User: The target is a DUF3331 domain-containing protein from Comamonadaceae.

Target sequence: MSKLLSINARPSDGLASLTVRDSGELYSGQLWSKCKARKSGVCDASGERYRPGAEIYRPVGNSRNRSMRILAALIDNT

Starting nanobody, numbered sequentially: DVQLQASGGGSVQAGGSLRLSCVASQNLSTGVAMGWYRQVPGSQRERVALIKGSVEVYAGSVEGRFTISRDNAKNSIYLQMNNLKPEDSAVYYCRANAGGSYWGQGTQVTVSS

In silico complex, binder last:
Amino acid sequence: MSKLLSINARPSDGLASLTVRDSGELYSGQLWSKCKARKSGVCDASGERYRPGAEIYRPVGNSRNRSMRILAALIDNT
Amino acid sequence: DVQLQASGGGSVQAGGSLRLSCVASQNLSTGVAMGWYRQVPGSQRERVALIKGSVEVYAGSVEGRFTISRDNAKNSIYLQMNNLKPEDSAVYYCRANAGGSYWGQGTQVTVSS
Repeated sequence: MSKLLSINARPSDGLASLTVRDSGELYSGQLWSKCKARKSGVCDASGERYRPGAEIYRPVGNSRNRSMRILAALIDNT
Repeated sequence: DVQLQASGGGSVQAGGSLRLSCVASQNLSTGVAMGWYRQVPGSQRERVALIKGSVEVYAGSVEGRFTISRDNAKNSIYLQMNNLKPEDSAVYYCRANAGGSYWGQGTQVTVSS
């Protein structure tokens, strides 16, 4: 089960350092970037469905949890 | 329009606790995101905690010390602030994101060493 545990930093607009848990693994201070969803999906933090065009965050790079997606409303400071 | 009334601020020594309350003028579903923000003069307003449905999200600087909660029967959210530090001193605002941003008035928290 995936969880958003904390937001550690927002270094710039559209970037966030997050601590998340996915399938029992902890990713501490992982860099995530904002994009618009190209496909429908499910927010890994809330279980909420989203449609193409929704603003979401995804991990930067090639981590094991790279398929995680979190709605930007949970991350952004607005 | 939704009106929000925040209360519970005050002065406390470091290591102390405070509980903030925010009551909404109408029932908001648990799917409506609500949160606590804080601001120090000269800085941007920072989100401290968010609650939406069963999800609670915290700023890393307060994780483990602060707890957000919601009592929908009372149209209220709360912020339990434990082990307070001088850097937690700020004006605290509650917010509801219900098709637009609605803000309460600020409540001052002052933590002295």

All structures and effects on binding here are computed predictions, not measurements.

Is the V55H variant a stronger binder?

Expert: No, it's predicted to be weaker, so the starting design remains the running best. Val55, in the binder's CDR2, rests against target Ser46. With histidine, no reliable complex emerges; the larger, polar ring may not fit there.

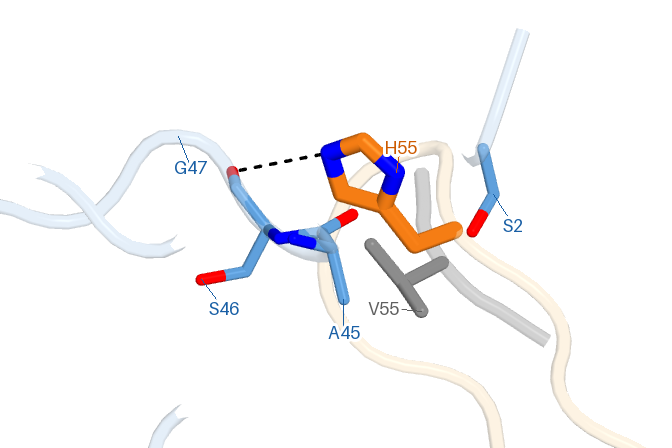
V55H near target Ala45 and Ser46, with the old side chain gray, the new one orange and target residues blue. Here and below, any dashes link polar atoms that lie close in one sampled model; the text follows the consensus of the predictions, so the two can differ.

User: Summarise the binding consequence of V57I+Y58F.

Expert: Enhanced binding is predicted, making this the running best. In CDR2, Ile57 keeps valine's contacts with target Leu4 and Ile7 and also reaches Leu74. Phe58 retains tyrosine's backbone hydrogen bond to target Ile7. Fuller hydrophobic contact may help, though this variant cannot separate the replacements.

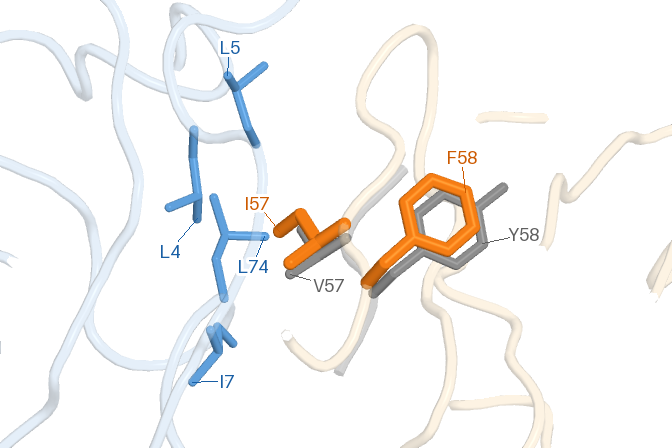
V57I+Y58F with target Leu4, Ile7 and Leu74.

User: Describe the binding consequence of V55L+F58Y or two.

Expert: Steep decline, as modelled. The binder no longer settles convincingly, leaving its contacts with target Ser46 and Ile7 uncertain. Tyr58 was tolerated in the starting design, so the bulkier Leu55 is the likelier cause.

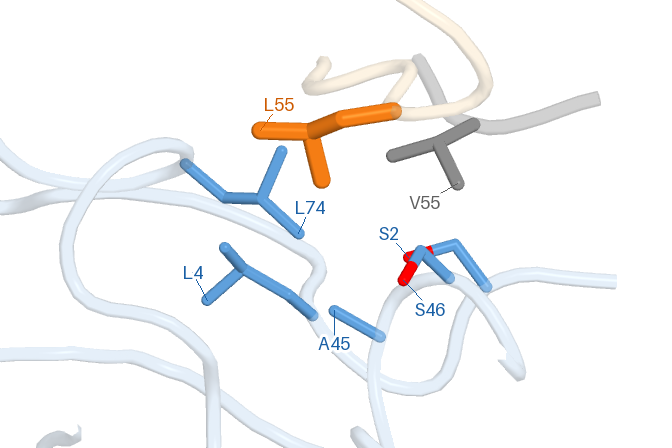
The V55L replacement with target Ala45, Ser46 and Leu74.

User: If S54D+R95K went into the binder, would the complex be more or less stable?

Expert: More stable, by prediction, and both replacements carry forward. In CDR3, Lys95 keeps arginine's hydrogen bond to the backbone of target Thr78 and also nestles against that residue. Neither serine nor aspartate at CDR2 position 54 holds a lasting contact. The slimmer lysine may fit better, but its share is unresolved.

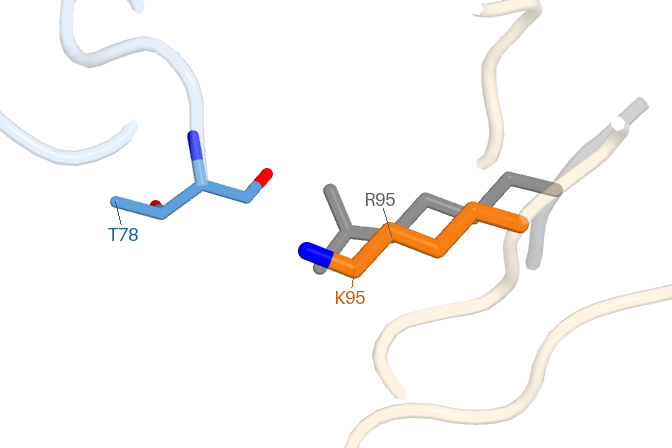
The R95K replacement beside target Thr78.

User: Does L50Q+I57D+F58M give a stronger binder?

Expert: No, a far weaker one is predicted, with no dependable binding position. The binder's Leu50 and Ile57 both touched target Leu74, with Ile57 also covering Leu4 and Ile7. Polar and charged groups probably suit this greasy patch poorly, although Met58 could contribute too.

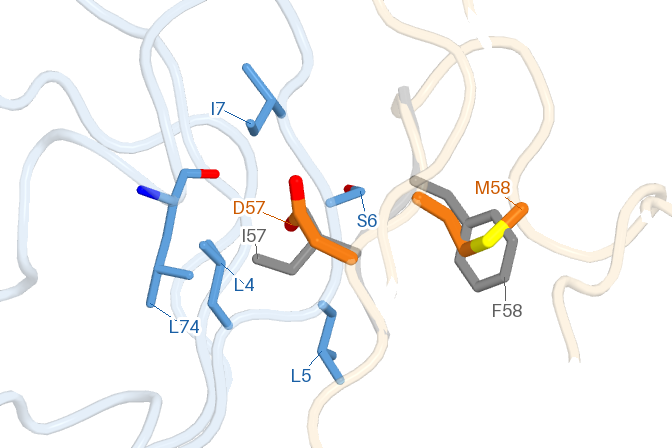
I57D+F58M overlaid on the earlier pose, with target Leu4, Ile7 and Leu74.

User: Summarise what I57V does to binding.

Expert: Predicted binding is reduced, so Ile57 stays. Valine still meets target Leu4 and Ile7 but falls short of Leu74, suggesting that isoleucine's extra carbon is useful in this arrangement.

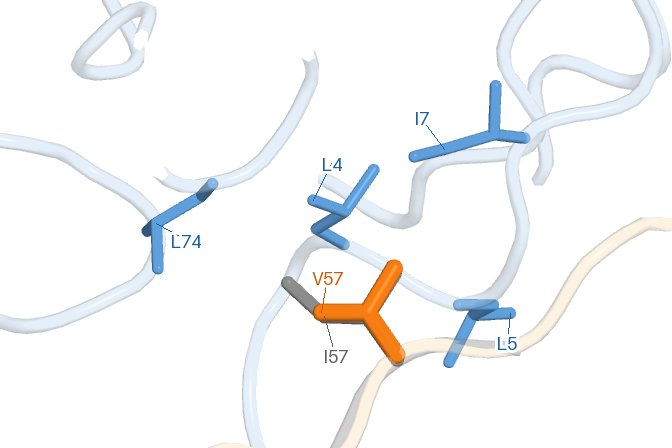
I57V with target Leu4, Ile7 and Leu74.

User: In brief, what is the consequence of I57L+F58L+A59L?

Expert: A large predicted decline. The binder's Leu57 contacts target Leu4 and Leu74 but loses Ile7, and Leu58 gives up the backbone hydrogen bond to Ile7. Position 59 remains peripheral, while Val55 gains target Ser2. Loosening the hold on Ile7 plausibly outweighs that gain.

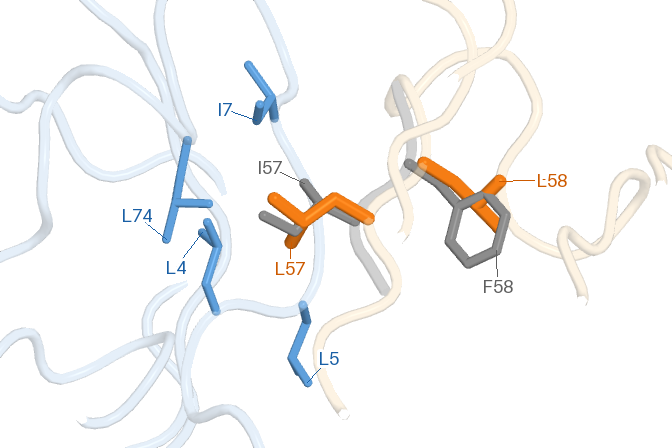
I57L+F58L with target Leu4, Ile7 and Leu74.

User: Would L50H+K52R make the complex more or less stable?

Expert: Much less stable in the prediction, which finds no trustworthy arrangement. The binder's Leu50 lay against target Leu74, and Lys52 formed a salt bridge with target Glu48. Arginine preserves the charge, so its shape or histidine's polarity may be responsible.

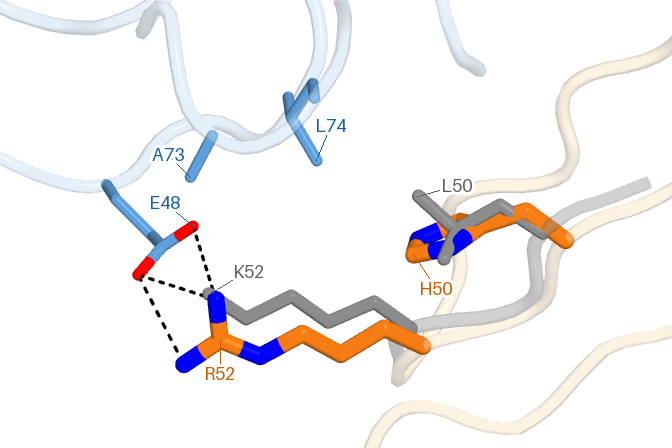
L50H+K52R with target Glu48, Ala73 and Leu74.

User: Is the K52N+K95A variant a stronger binder?

Expert: No, it's expected to be far weaker, and its placement is unresolved. Asparagine lacks the charge for the salt bridge with target Glu48, and alanine's side chain cannot hydrogen-bond to target Thr78. Either loss could matter.

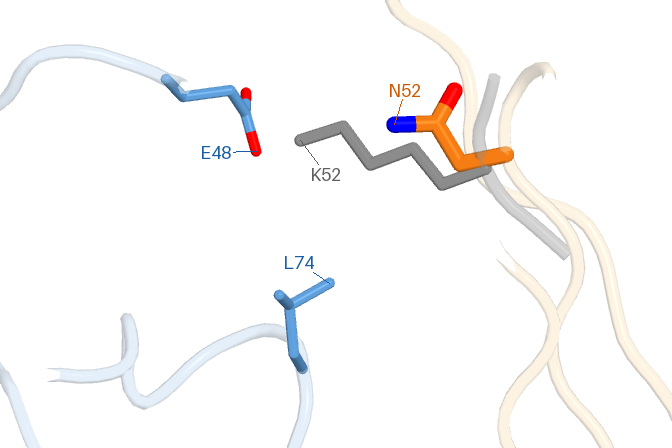
K52N overlaid on the earlier pose, with target Glu48 and Leu74.

User: Summarise the binding consequence of A59L alone.

Expert: Enhanced binding is computed, giving a new running best. Like alanine, the binder's Leu59 only grazes target Ser6 and Ile7, so the contacts don't explain the gain. It does suggest that the earlier decline with Leu59 involved the accompanying leucines at 57 and 58.

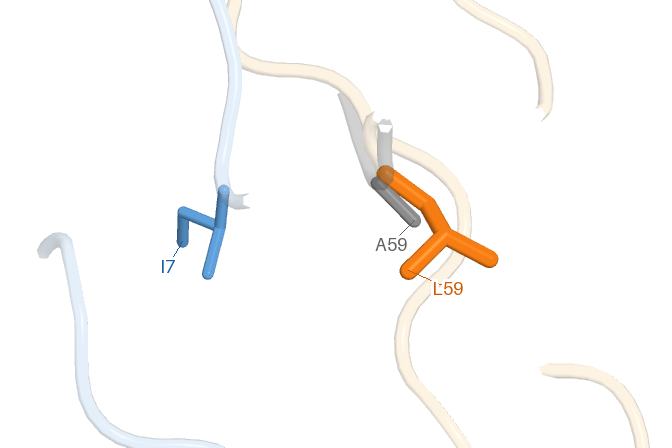
A59L beside target Ile7.

User: What does E56F+I57V+L59A do to binding?

Expert: Improvement, as predicted, and this becomes the running best. The binder's Glu56 only brushed target Leu4 and Leu5; Phe56 leans on Ser2 and forms backbone hydrogen bonds with Lys3 and Leu5. Binder Asp54 now touches Ser2 and bonds backbone to backbone with Lys3. Val57 meets target Leu5 and Ile7, leaving Leu4 and Leu74, while Ala59 stays peripheral and framework Tyr37 closes against target Thr78.

CDR2 appears to pair more extensively with the target's first strand. Since Val57 and Ala59 each fared worse in earlier comparisons, Phe56, a good strand former, is the likely driver, though it is not tested alone.

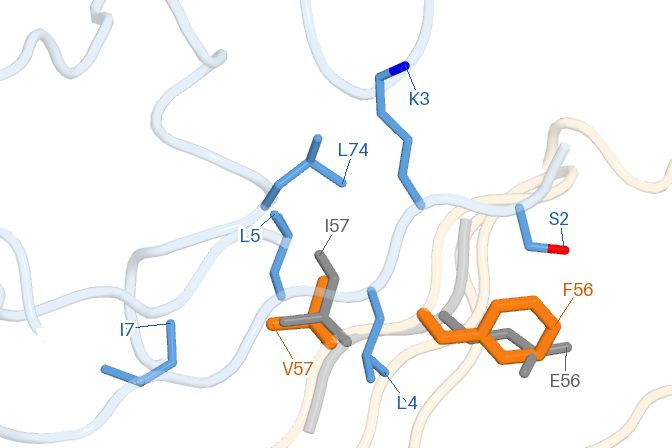
E56F+I57V along target Ser2, Lys3, Leu4, Leu5 and Ile7.

User: With D54E+F58Y, would the complex be more or less stable?

Expert: Far less stable, as computed. The binder's Glu54 loses aspartate's hold on target Ser2 and Lys3. Phe58 had been touching target Leu4 and pairing with the backbone of Leu5 and Ile7; Tyr58 keeps only the Ile7 bond. Binder Val57 regains Leu4, but Val55 leaves Ala45 and Phe56 loses its backbone bonds. The extended pairing seems to unzip, and either replacement could trigger that.

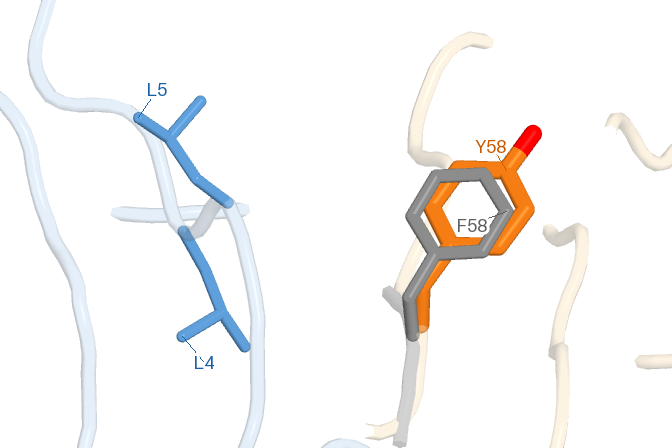
The F58Y replacement with target Leu4 and Leu5.

User: Is L50A+V55L+F58M a stronger binder?

Expert: No, predicted binding is much weaker, with no credible docked structure. In the binder, Ala50 offers less surface to target Leu74, Leu55 may crowd Ala45 and Ser46, and Met58 removes the ring beside Leu4. Their individual effects cannot be separated.

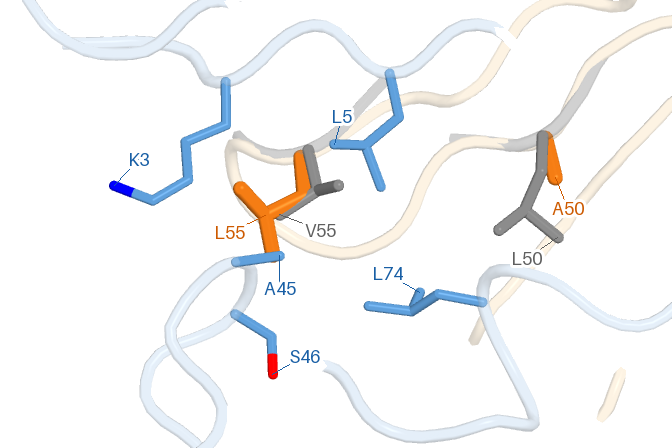
L50A+V55L overlaid on the earlier pose, with target Ala45, Ser46 and Leu74.

User: Summarise the binding consequence of D54N+V55A.

Expert: Greatly reduced binding is predicted. The binder's Asn54 lets go of target Ser2 and Lys3, and Ala55 keeps Ser46 but trades Ala45 for Leu74. Binder Phe56 loses its backbone bonds and Tyr37 eases away from Thr78, although Val57 gains Leu4 and Leu74. Again, the added hydrophobic contact apparently cannot make up for lost strand pairing.

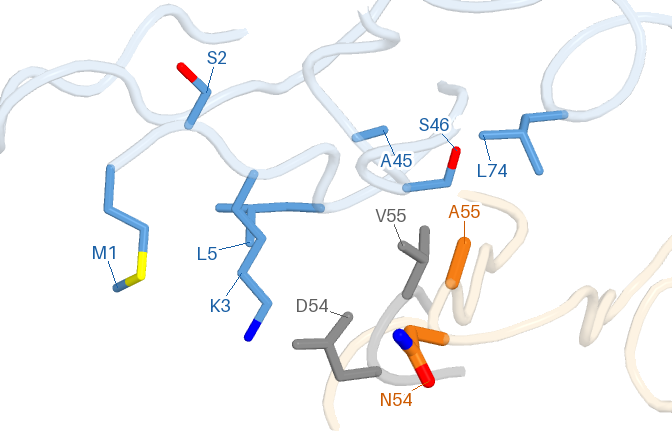
D54N+V55A with target Ser2, Lys3, Ala45, Ser46 and Leu74.

User: Briefly describe the consequence of L50P+F56L+F58L.

Expert: Sharp decline in the prediction, with no well-defined complex. The binder loses the aromatic rings that lay against target Ser2 and Leu4. Proline, replacing the leucine beside target Leu74, also lacks a backbone NH and could distort the binder's own strand.

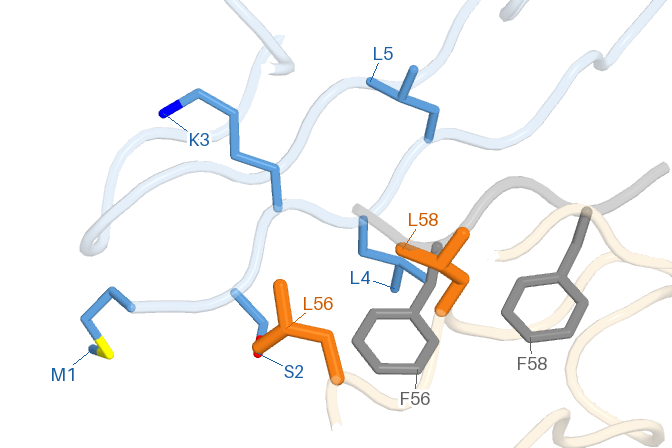
F56L+F58L overlaid on the earlier pose, with target Ser2, Lys3, Leu4 and Leu5.

User: Would V57F+K95A leave the complex more or less stable?

Expert: Much less stable, by prediction, and the binder's position becomes uncertain. Phenylalanine may be too large where Val57 fits against target Leu5 and Ile7, while Ala95 removes the side chain that bonded to target Thr78.

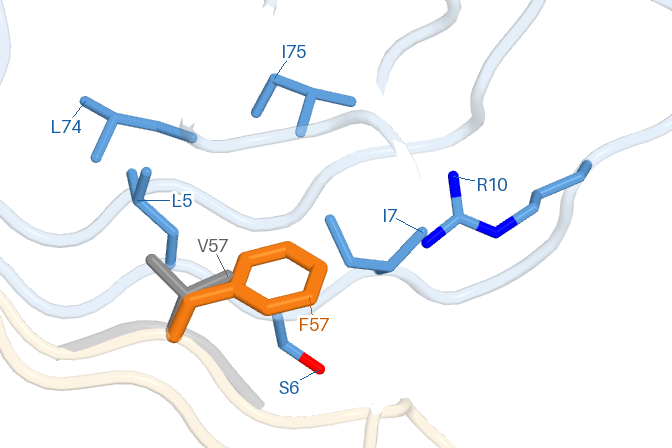
V57F overlaid on the earlier pose, with target Leu5, Ile7 and Leu74.

User: Which design is best overall, and what does this target want?

Expert: The best comes from the E56F+I57V+L59A variant and differs from the start by S54D+E56F+Y58F+R95K. Its interface is modelled with confidence, and its predicted binding is far better than the start's.

Final sequence: DVQLQASGGGSVQAGGSLRLSCVASQNLSTGVAMGWYRQVPGSQRERVALIKGDVFVFAGSVEGRFTISRDNAKNSIYLQMNNLKPEDSAVYYCKANAGGSYWGQGTQVTVSS

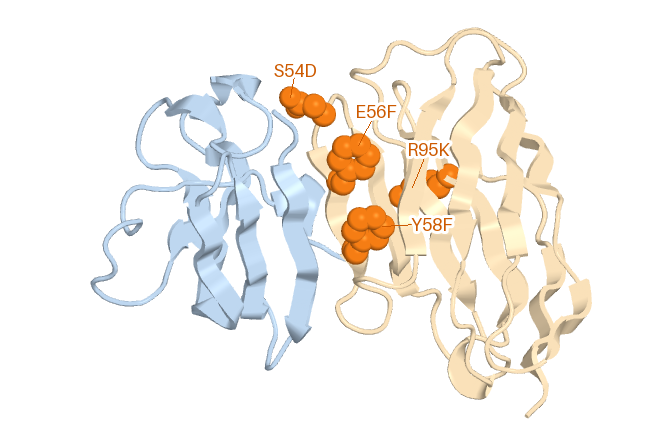
The whole final complex, target pale blue and binder pale orange, with side chains that differ from the start as orange spheres.

The predictions favor a CDR2 that pairs its backbone with target Lys3, Leu5 and Ile7. That stretch does best with Asp54, a compact Val55 against target Ala45 and Ser46, aromatic Phe56 and Phe58, and a modest branched hydrophobe at 57, where the better choice between valine and isoleucine may depend on its neighbors.

Elsewhere they favor keeping hydrophobic Leu50 against target Leu74, positive Lys52 opposite Glu48, and Lys95 bonding to Thr78. Framework Tyr37 and Arg47 hydrogen-bond to the backbone at the target's C-terminal end, and Gly60 and Glu63 meet Ile7 and Ser6, though none of these is varied.

The predictions argue against enlarging position 55, putting charge or a large ring at 57, or giving up Leu50, either lysine or the strand pairing. Most of those warnings rest on combined replacements, so they are less certain for any single position.